User: The target is cyclic pyranopterin monophosphate synthase from Alicyclobacillus acidocaldarius, and the binder is a 79-residue minibinder.

Target: MAVAEAHIRMSRATRDAIVHHAVAKGDVMKVAEVAGIMAAKRTSDLIPLCHPVPLHHVSVRIEEHALQAEEAVFRVRAEVRTAHQTGVEMEALTAASVAALTVYDMCKKADRGMTISDVRLVFKDGGASGRYERNEHGGSGSG

Starting design: SNEEEAEEVKSMAEESIALLRIYLARIEDDPELSSSVRAGRVMLKRFELILEIDESEMDEELLKAAKEMLKSMLKALKN

The predicted pose of the binder on its target:
């Protein structure tokens, strides 16, 4: 199992448009979540040393992480599981990254200053390198 | 079965594409809605990718997420 995150920072106006479905009447975040799931299944096509691995579970969730007067931050969380002993951290990182890029792509005409940041592994268990769990004190460990 | 769910999801994608194209054509010349036109064209391409996915790759988790996305889109476009 692996869990990865990404952050998406945007203007308050862009955040309001997204949550009110004012972007082409669509749910931007649901579209991005599906794109992330699809990307996890295609990771071996994108990352040269990743072998195709059957995935038992892929979930991608995008939730508001911070809201301030001038900007908002959304957090992408991707969770990937396999029955194999192979690590799936690259699948989780790819899913989170592509979900964030999909939000960016849909909104970039209105908000060219959008920033994707903090693409990072949060947790993994399995694979050659064993267990990893990120420090939860704001994710800003001195590592 | 996953085959039956995949056919349902692809049918929903076809309907969403058709209705979204009509909506975008209606607004494409409005300069105040140019950002929605851009975003809507990205959404169209994502829906079209669903039609191209091999059914053997459409597992239960992908089908559930795609179905929720397309239901939301269809509800909005039929208002």
């Amino acid at each position: 199992m692996a869990v990865a995150e990404a952050h998406i920072r945007m203007s308050r106006a862009t955040r309001d448009a997204i949550v009110h479905h004012a972007v082409a009447k669509g749910d931007v975040m649901k579209v991005a979540e599906v794109a992330g799931i699809m990307a996890a299944k295609r990771t071996s096509d994108l990352i040269p040393l990743c072998h195709p691995v059957p995935l038992h579970h892929v979930s991608v969730r995008i939730e508001e992480h911070a809201l301030q007067a001038e900007e908002a931050v959304f957090r992408v969380r991707a969770e990937v599981r396999t029955a194999h002993q192979t690590g799936v951290e690259m699948e989780a990182l790819t899913a989170a990254s592509v979900a964030a890029l999909t939000v960016y792509d849909m909104c970039k005409k209105a908000d060219r200053g959008m920033t994707i940041s903090d693409v990072r592994l949060v947790f993994k268990d399995g694979g050659a390198s064993g267990r990893y769990e990120r420090n939860e004190h704001g994710g800003s460990g001195s590592g | 079965s996953n085959e039956e769910e995949a056919e349902e999801v692809k049918s929903m994608a076809e309907e969403s594409i058709a209705l979204l194209r009509i909506y975008l054509a209606r607004i494409e010349d409005d300069p105040e809605l140019s950002s929605s036109v851009r975003a809507g064209r990205v959404m169209l391409k994502r829906f079209e990718l669903i039609l191209e996915i091999d059914e053997s790759e459409m597992d239960e988790e992908l089908l559930k997420a795609a179905k929720e996305m397309l239901k939301s889109m269809l509800k909005a476009l039929k208002n």

How does the binder sit?

Reply: Its helix 2 lies against the target's V31, D105, M106 and K109. Helix 3 covers the target's K30, V34 and I37 and reaches strand residue H57. These structures are predictions, and every verdict on binding comes from them, with nothing measured. The best design so far serves as the template for each variant.

User: What do the binder swaps S34->G and D59->E do?

Reply: S34 rests on the target's K109, and loop residue D59 forms a salt bridge with its K41. By the model, this variant is far less likely to bind. The bridge survives, but G34 only grazes K109, and glycine may loosen helix 2.

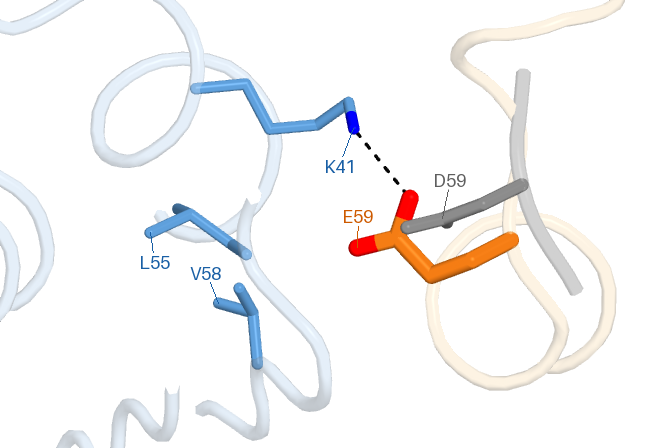
D59->E near the target's K41, L55 and V58, with the old side chain gray, the new one orange and target residues blue. Each close-up shows one of several predicted models, with close polar atoms joined by dashes; the text counts only contacts that most of the models share.

User: And R38->K, M43->F and S72->M?

Reply: R38 pairs with the target's D105 but sits near its positive K108. M43 touches G26, V28 and M106, while S72 hardly reaches the target. Predicted binding becomes much less likely, and no reliable pose emerges. A rigid ring may not fit where methionine bends.

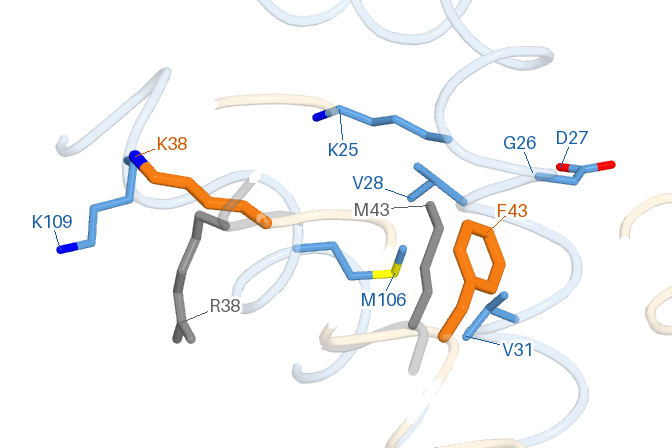
M43->F and R38->K with the target's V28, V31, M106 and K109.

User: What about S34->A with E61->D?

Reply: S34 contacts the target's K109, and E61, on helix 3, its H57. The model rates this pair more likely to bind, so it becomes the template. A34 keeps its contact, while D61 hydrogen-bonds to H57 and the backbone of V58. The shorter acid may suit that strand, and alanine favors helices, so either could help.

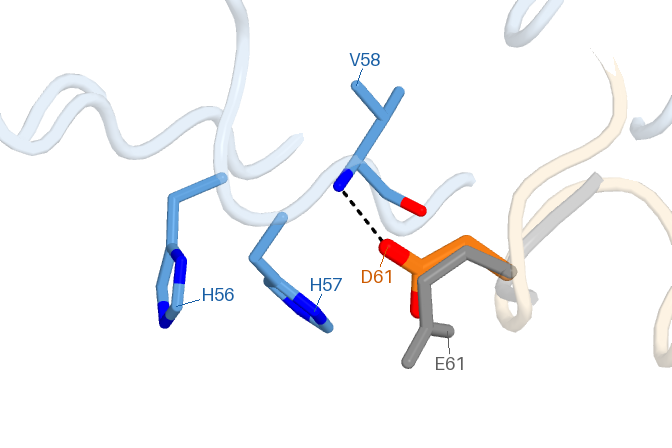
E61->D beside the target's H56, H57 and V58.

User: Suppose we make A34->S, G40->D and D61->E?

Reply: A34 and D61 hold the contacts just described, and G40 brushes the target's A24. Binding is far less likely by the model, with no dependable pose. This is simply the starting design plus G40->D, which suggests position 40 has little room for a charged side chain.

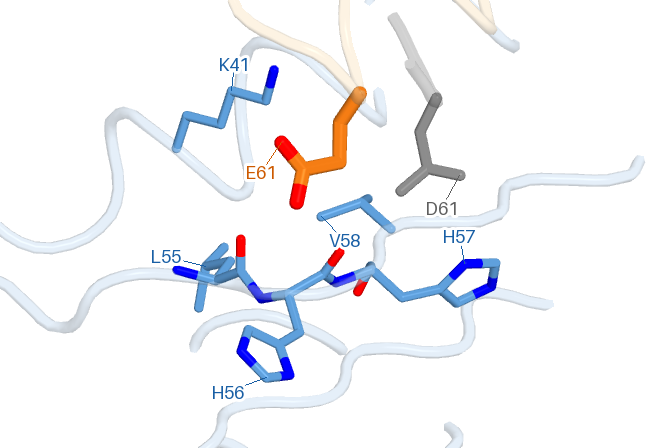
D61->E near the target's K41, H57 and V58.

User: How about R38->D, M43->F and D61->F?

Reply: R38 bonds to the target's D105, M43 nestles among A24, V28, V31 and M106, and D61 holds the strand. The model finds this variant much less likely to bind and cannot place it confidently. D38 could repel the target's D105, and phenylalanine cannot supply D61's side-chain hydrogen bonds.

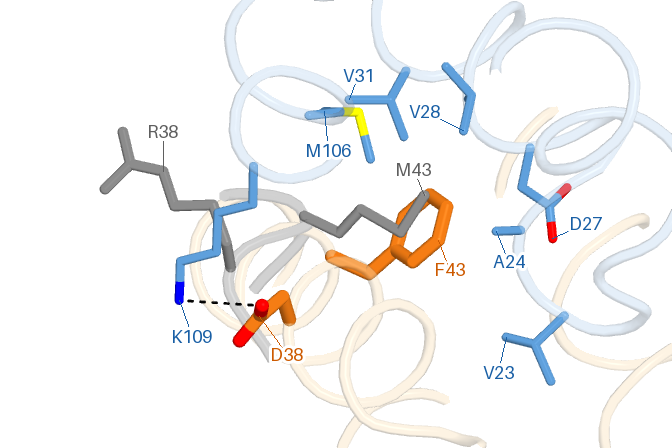
M43->F and R38->D with the target's V28, V31, M106 and K109.

User: S72->Y and A76->W?

Reply: On helix 3, S72 skims the target's G26, D27 and K30, and A76 meets its K25. The modelled chance of binding drops sharply, leaving no trustworthy pose. Two large rings may crowd this target loop.

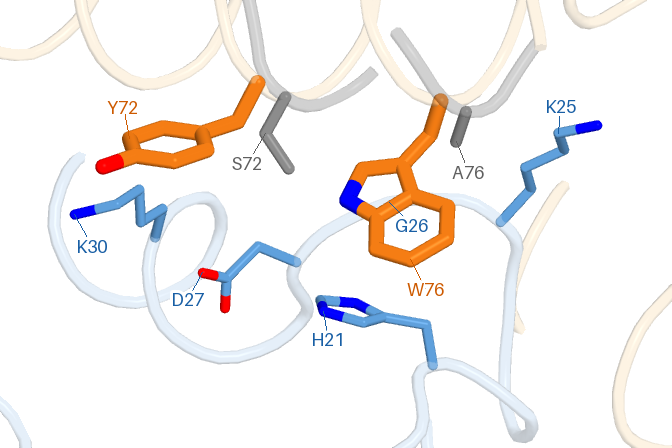
S72->Y and A76->W by the target's K25, G26, D27 and K30.

User: What happens with S36->D and D59->E?

Reply: S36 hydrogen-bonds to the backbone of the target's V23, and D59 pairs with its K41. The result is far less likely to bind, by the model. E59 keeps its bridge and D36 gains one to K25, but the V23 bond goes, as does the binder's L77 contact with K25. The new charge pair may not repay those losses.

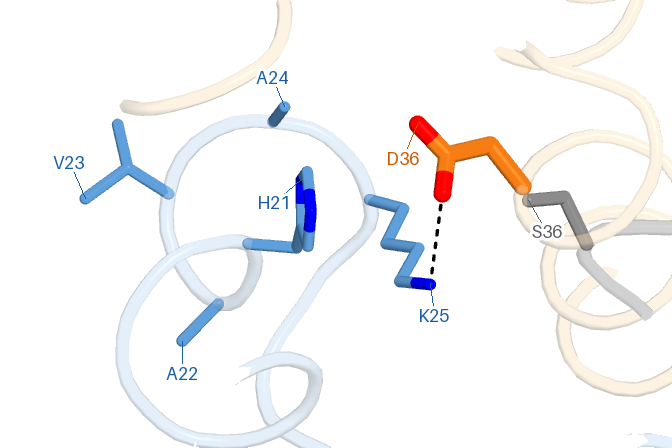
S36->D beside the target's V23, A24 and K25.

User: And E68->G with A76->H?

Reply: E68 just reaches the target's K30, and A76 lies against its K25. The model makes binding much less likely. H76 contacts the target's H21 instead, and the binder's L77 leaves K25. Glycine may also destabilize helix 3.

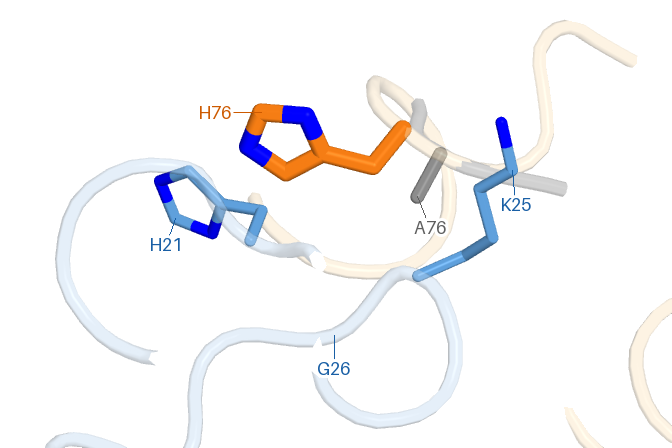
A76->H with the target's H21, K25 and G26.

User: What of V42->A, L49->M and I53->E?

Reply: V42 sits on the target's M106, L49 has no steady partner, and loop residue I53 covers its M38. This combination is predicted to be far less likely to bind, and its placement is uncertain. Shrinking one hydrophobic contact and charging another plausibly weakens the packing on both methionines.

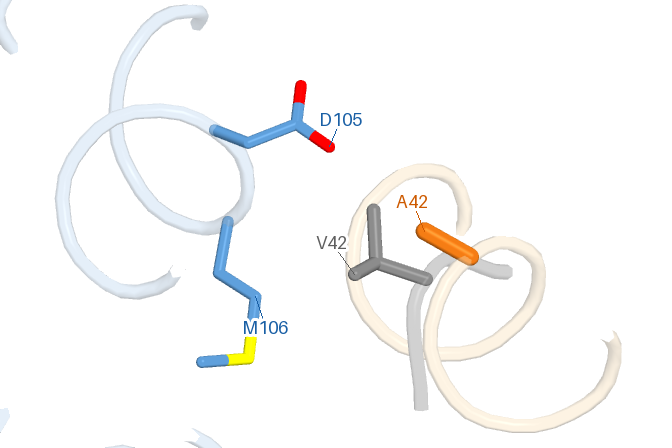
V42->A by the target's D105 and M106, with the variant overlaid on the earlier design's pose.

User: R38->Q alone?

Reply: R38, on helix 2, forms a salt bridge with the target's D105 and bonds to its backbone, close to K108. By the model, the variant is more likely to bind, and it becomes the template. Q38 hydrogen-bonds to both side chain and backbone of D105 and packs against K108 and K109. A neutral amide probably keeps the grip without repelling the lysines.

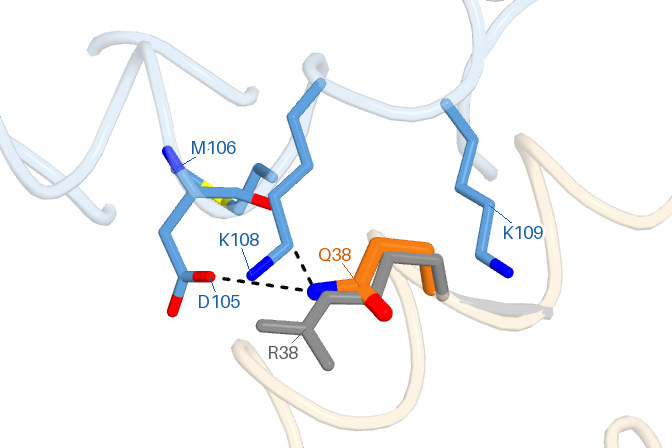
R38->Q among the target's D105, M106, K108 and K109.

User: And L62->V?

Reply: L62, on helix 3, leans on the target's I37. This swap leaves the binder much less likely to bind, by the model. V62 touches M38 and K41 instead, and the binder's S36 and M43 each lose a contact. Valine is shorter and less suited to helices, so it may shift the whole fit.

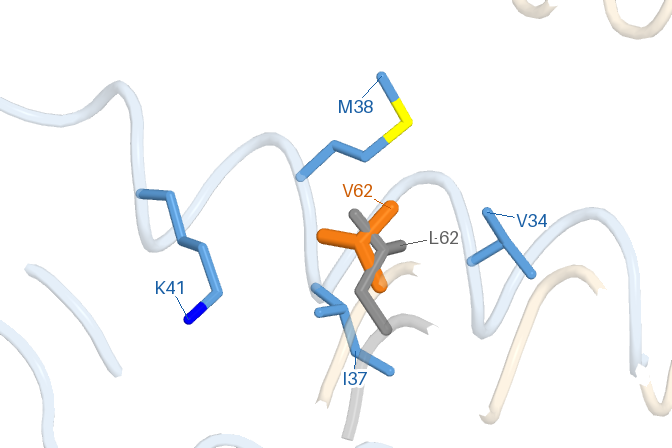
L62->V near the target's V34, I37, M38 and K41.

User: What do S35->K and S36->A give?

Reply: The serines hydrogen-bond to the target's backbone, at A110 and V23 respectively. Binding becomes far less likely in the prediction. K35 merely rests on A110, A36 scarcely touches V23, and the binder's Q38 loses its backbone bond to D105. Losing S36's hydroxyl may matter, as may adding positive charge near the target's K109.

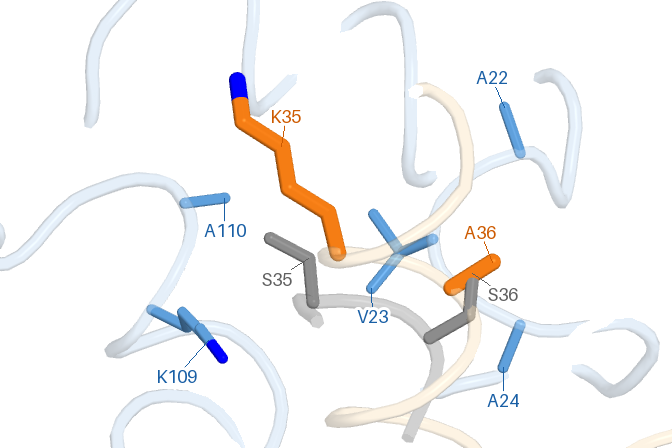
S35->K and S36->A with the target's V23, K109 and A110.

User: How about R46->L, L62->M and E68->W?

Reply: R46 lies on the target's V31 and A35, L62 on its I37, and E68 on its K30. The model considers this variant much less likely to bind and settles on no convincing pose. Tryptophan may be too bulky beside K30, though the three effects cannot be separated.

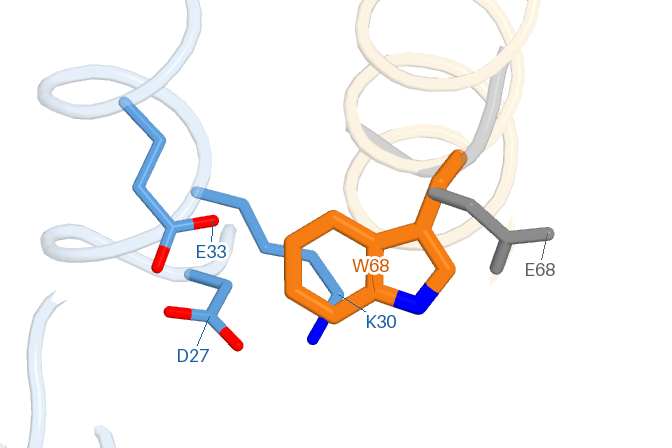
E68->W near the target's D27, K30 and E33, with the variant overlaid on the earlier design's pose.

User: And S35->A, R46->L and S72->E?

Reply: S35 bonds to the target's A110 backbone, R46 covers its V31 and A35, and S72 is barely in contact. Together the swaps make binding more likely, by the model, and give the new template. The binder's A35 packs against K109 and A110, L46 spreads across the target's V31, V34, A35 and M38, and E72 reaches K30. Leucine plausibly suits this hydrophobic patch, and glutamate the lysine, though no swap is isolated. The previous variant's drop thus probably reflects its other swaps.

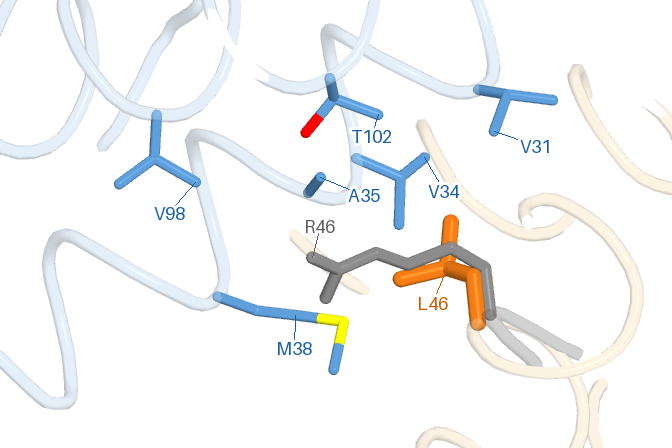
R46->L against the target's V31, V34, A35 and M38.

User: What about A39->V with A65->S?

Reply: A39 abuts the target's M106, and A65 grazes its V34 and I37. The pair is far less likely to bind, by the model, with no reliable pose. Valine may crowd M106, while serine brings polarity to a nonpolar surface.

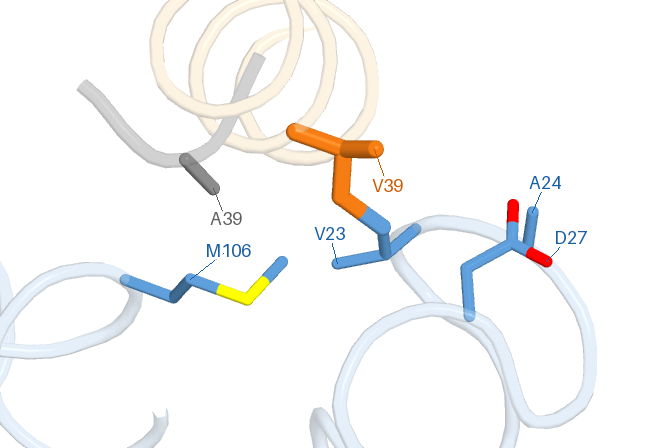
A39->V near the target's V23, A24, D27 and M106.

User: M43->N, L46->S and A65->W?

Reply: M43 and L46 cover the target's hydrophobic surface around V31, and A65 sits lightly by its V34 and I37. The modelled likelihood of binding falls steeply, and the pose is unresolved. Small polar residues probably leave that surface poorly covered, and tryptophan may not fit.

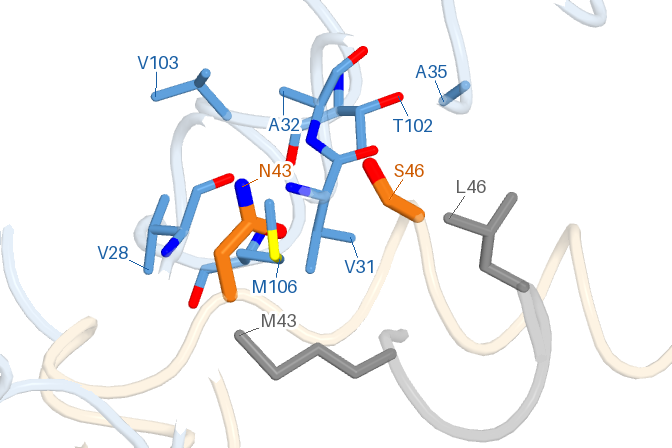
M43->N and L46->S by the target's V28, V31, A35 and M106, with the variant overlaid on the earlier design's pose.

User: Which design comes out best?

Reply: The one carrying S34->A, S35->A, R38->Q, R46->L, E61->D and S72->E. By the model, it is far more likely to bind than the start, and its interface is confidently predicted.

Final design: SNEEEAEEVKSMAEESIALLRIYLARIEDDPELAASVQAGRVMLKLFELILEIDESEMDEDLLKAAKEMLKEMLKALKN

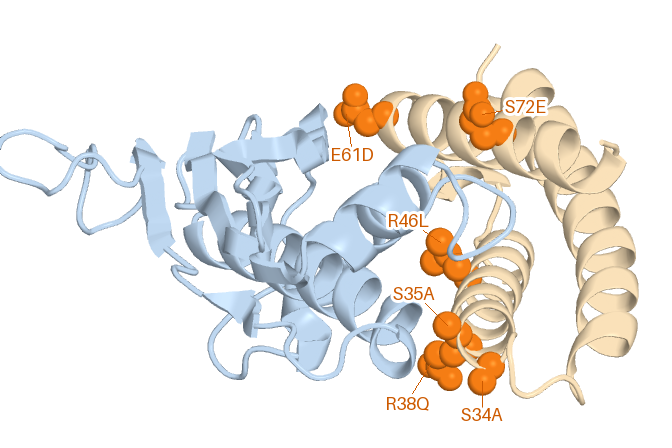
The final complex, with the target pale blue, the binder pale orange and side chains that differ from the start as orange spheres.

User: So what does this target want?

Reply: The predictions favor a hydrophobic center, with the binder's V42, M43, L46, L62 and M69 covering the target's V28, V31, V34, I37, M38 and M106. Around it they favor neutral Q38 at the target's D105, S36 at its V23 backbone, short acidic D61 at H57 and V58, and acids D59 and E72 by K41 and K30.

They disfavor valine at binder position 62 and, by inference, aspartate at 40. More tentatively, since these swaps come in groups, they favor keeping 39, 65 and 76 small and avoiding aromatic rings at the interface, new glycines in helices and polar residues in the center.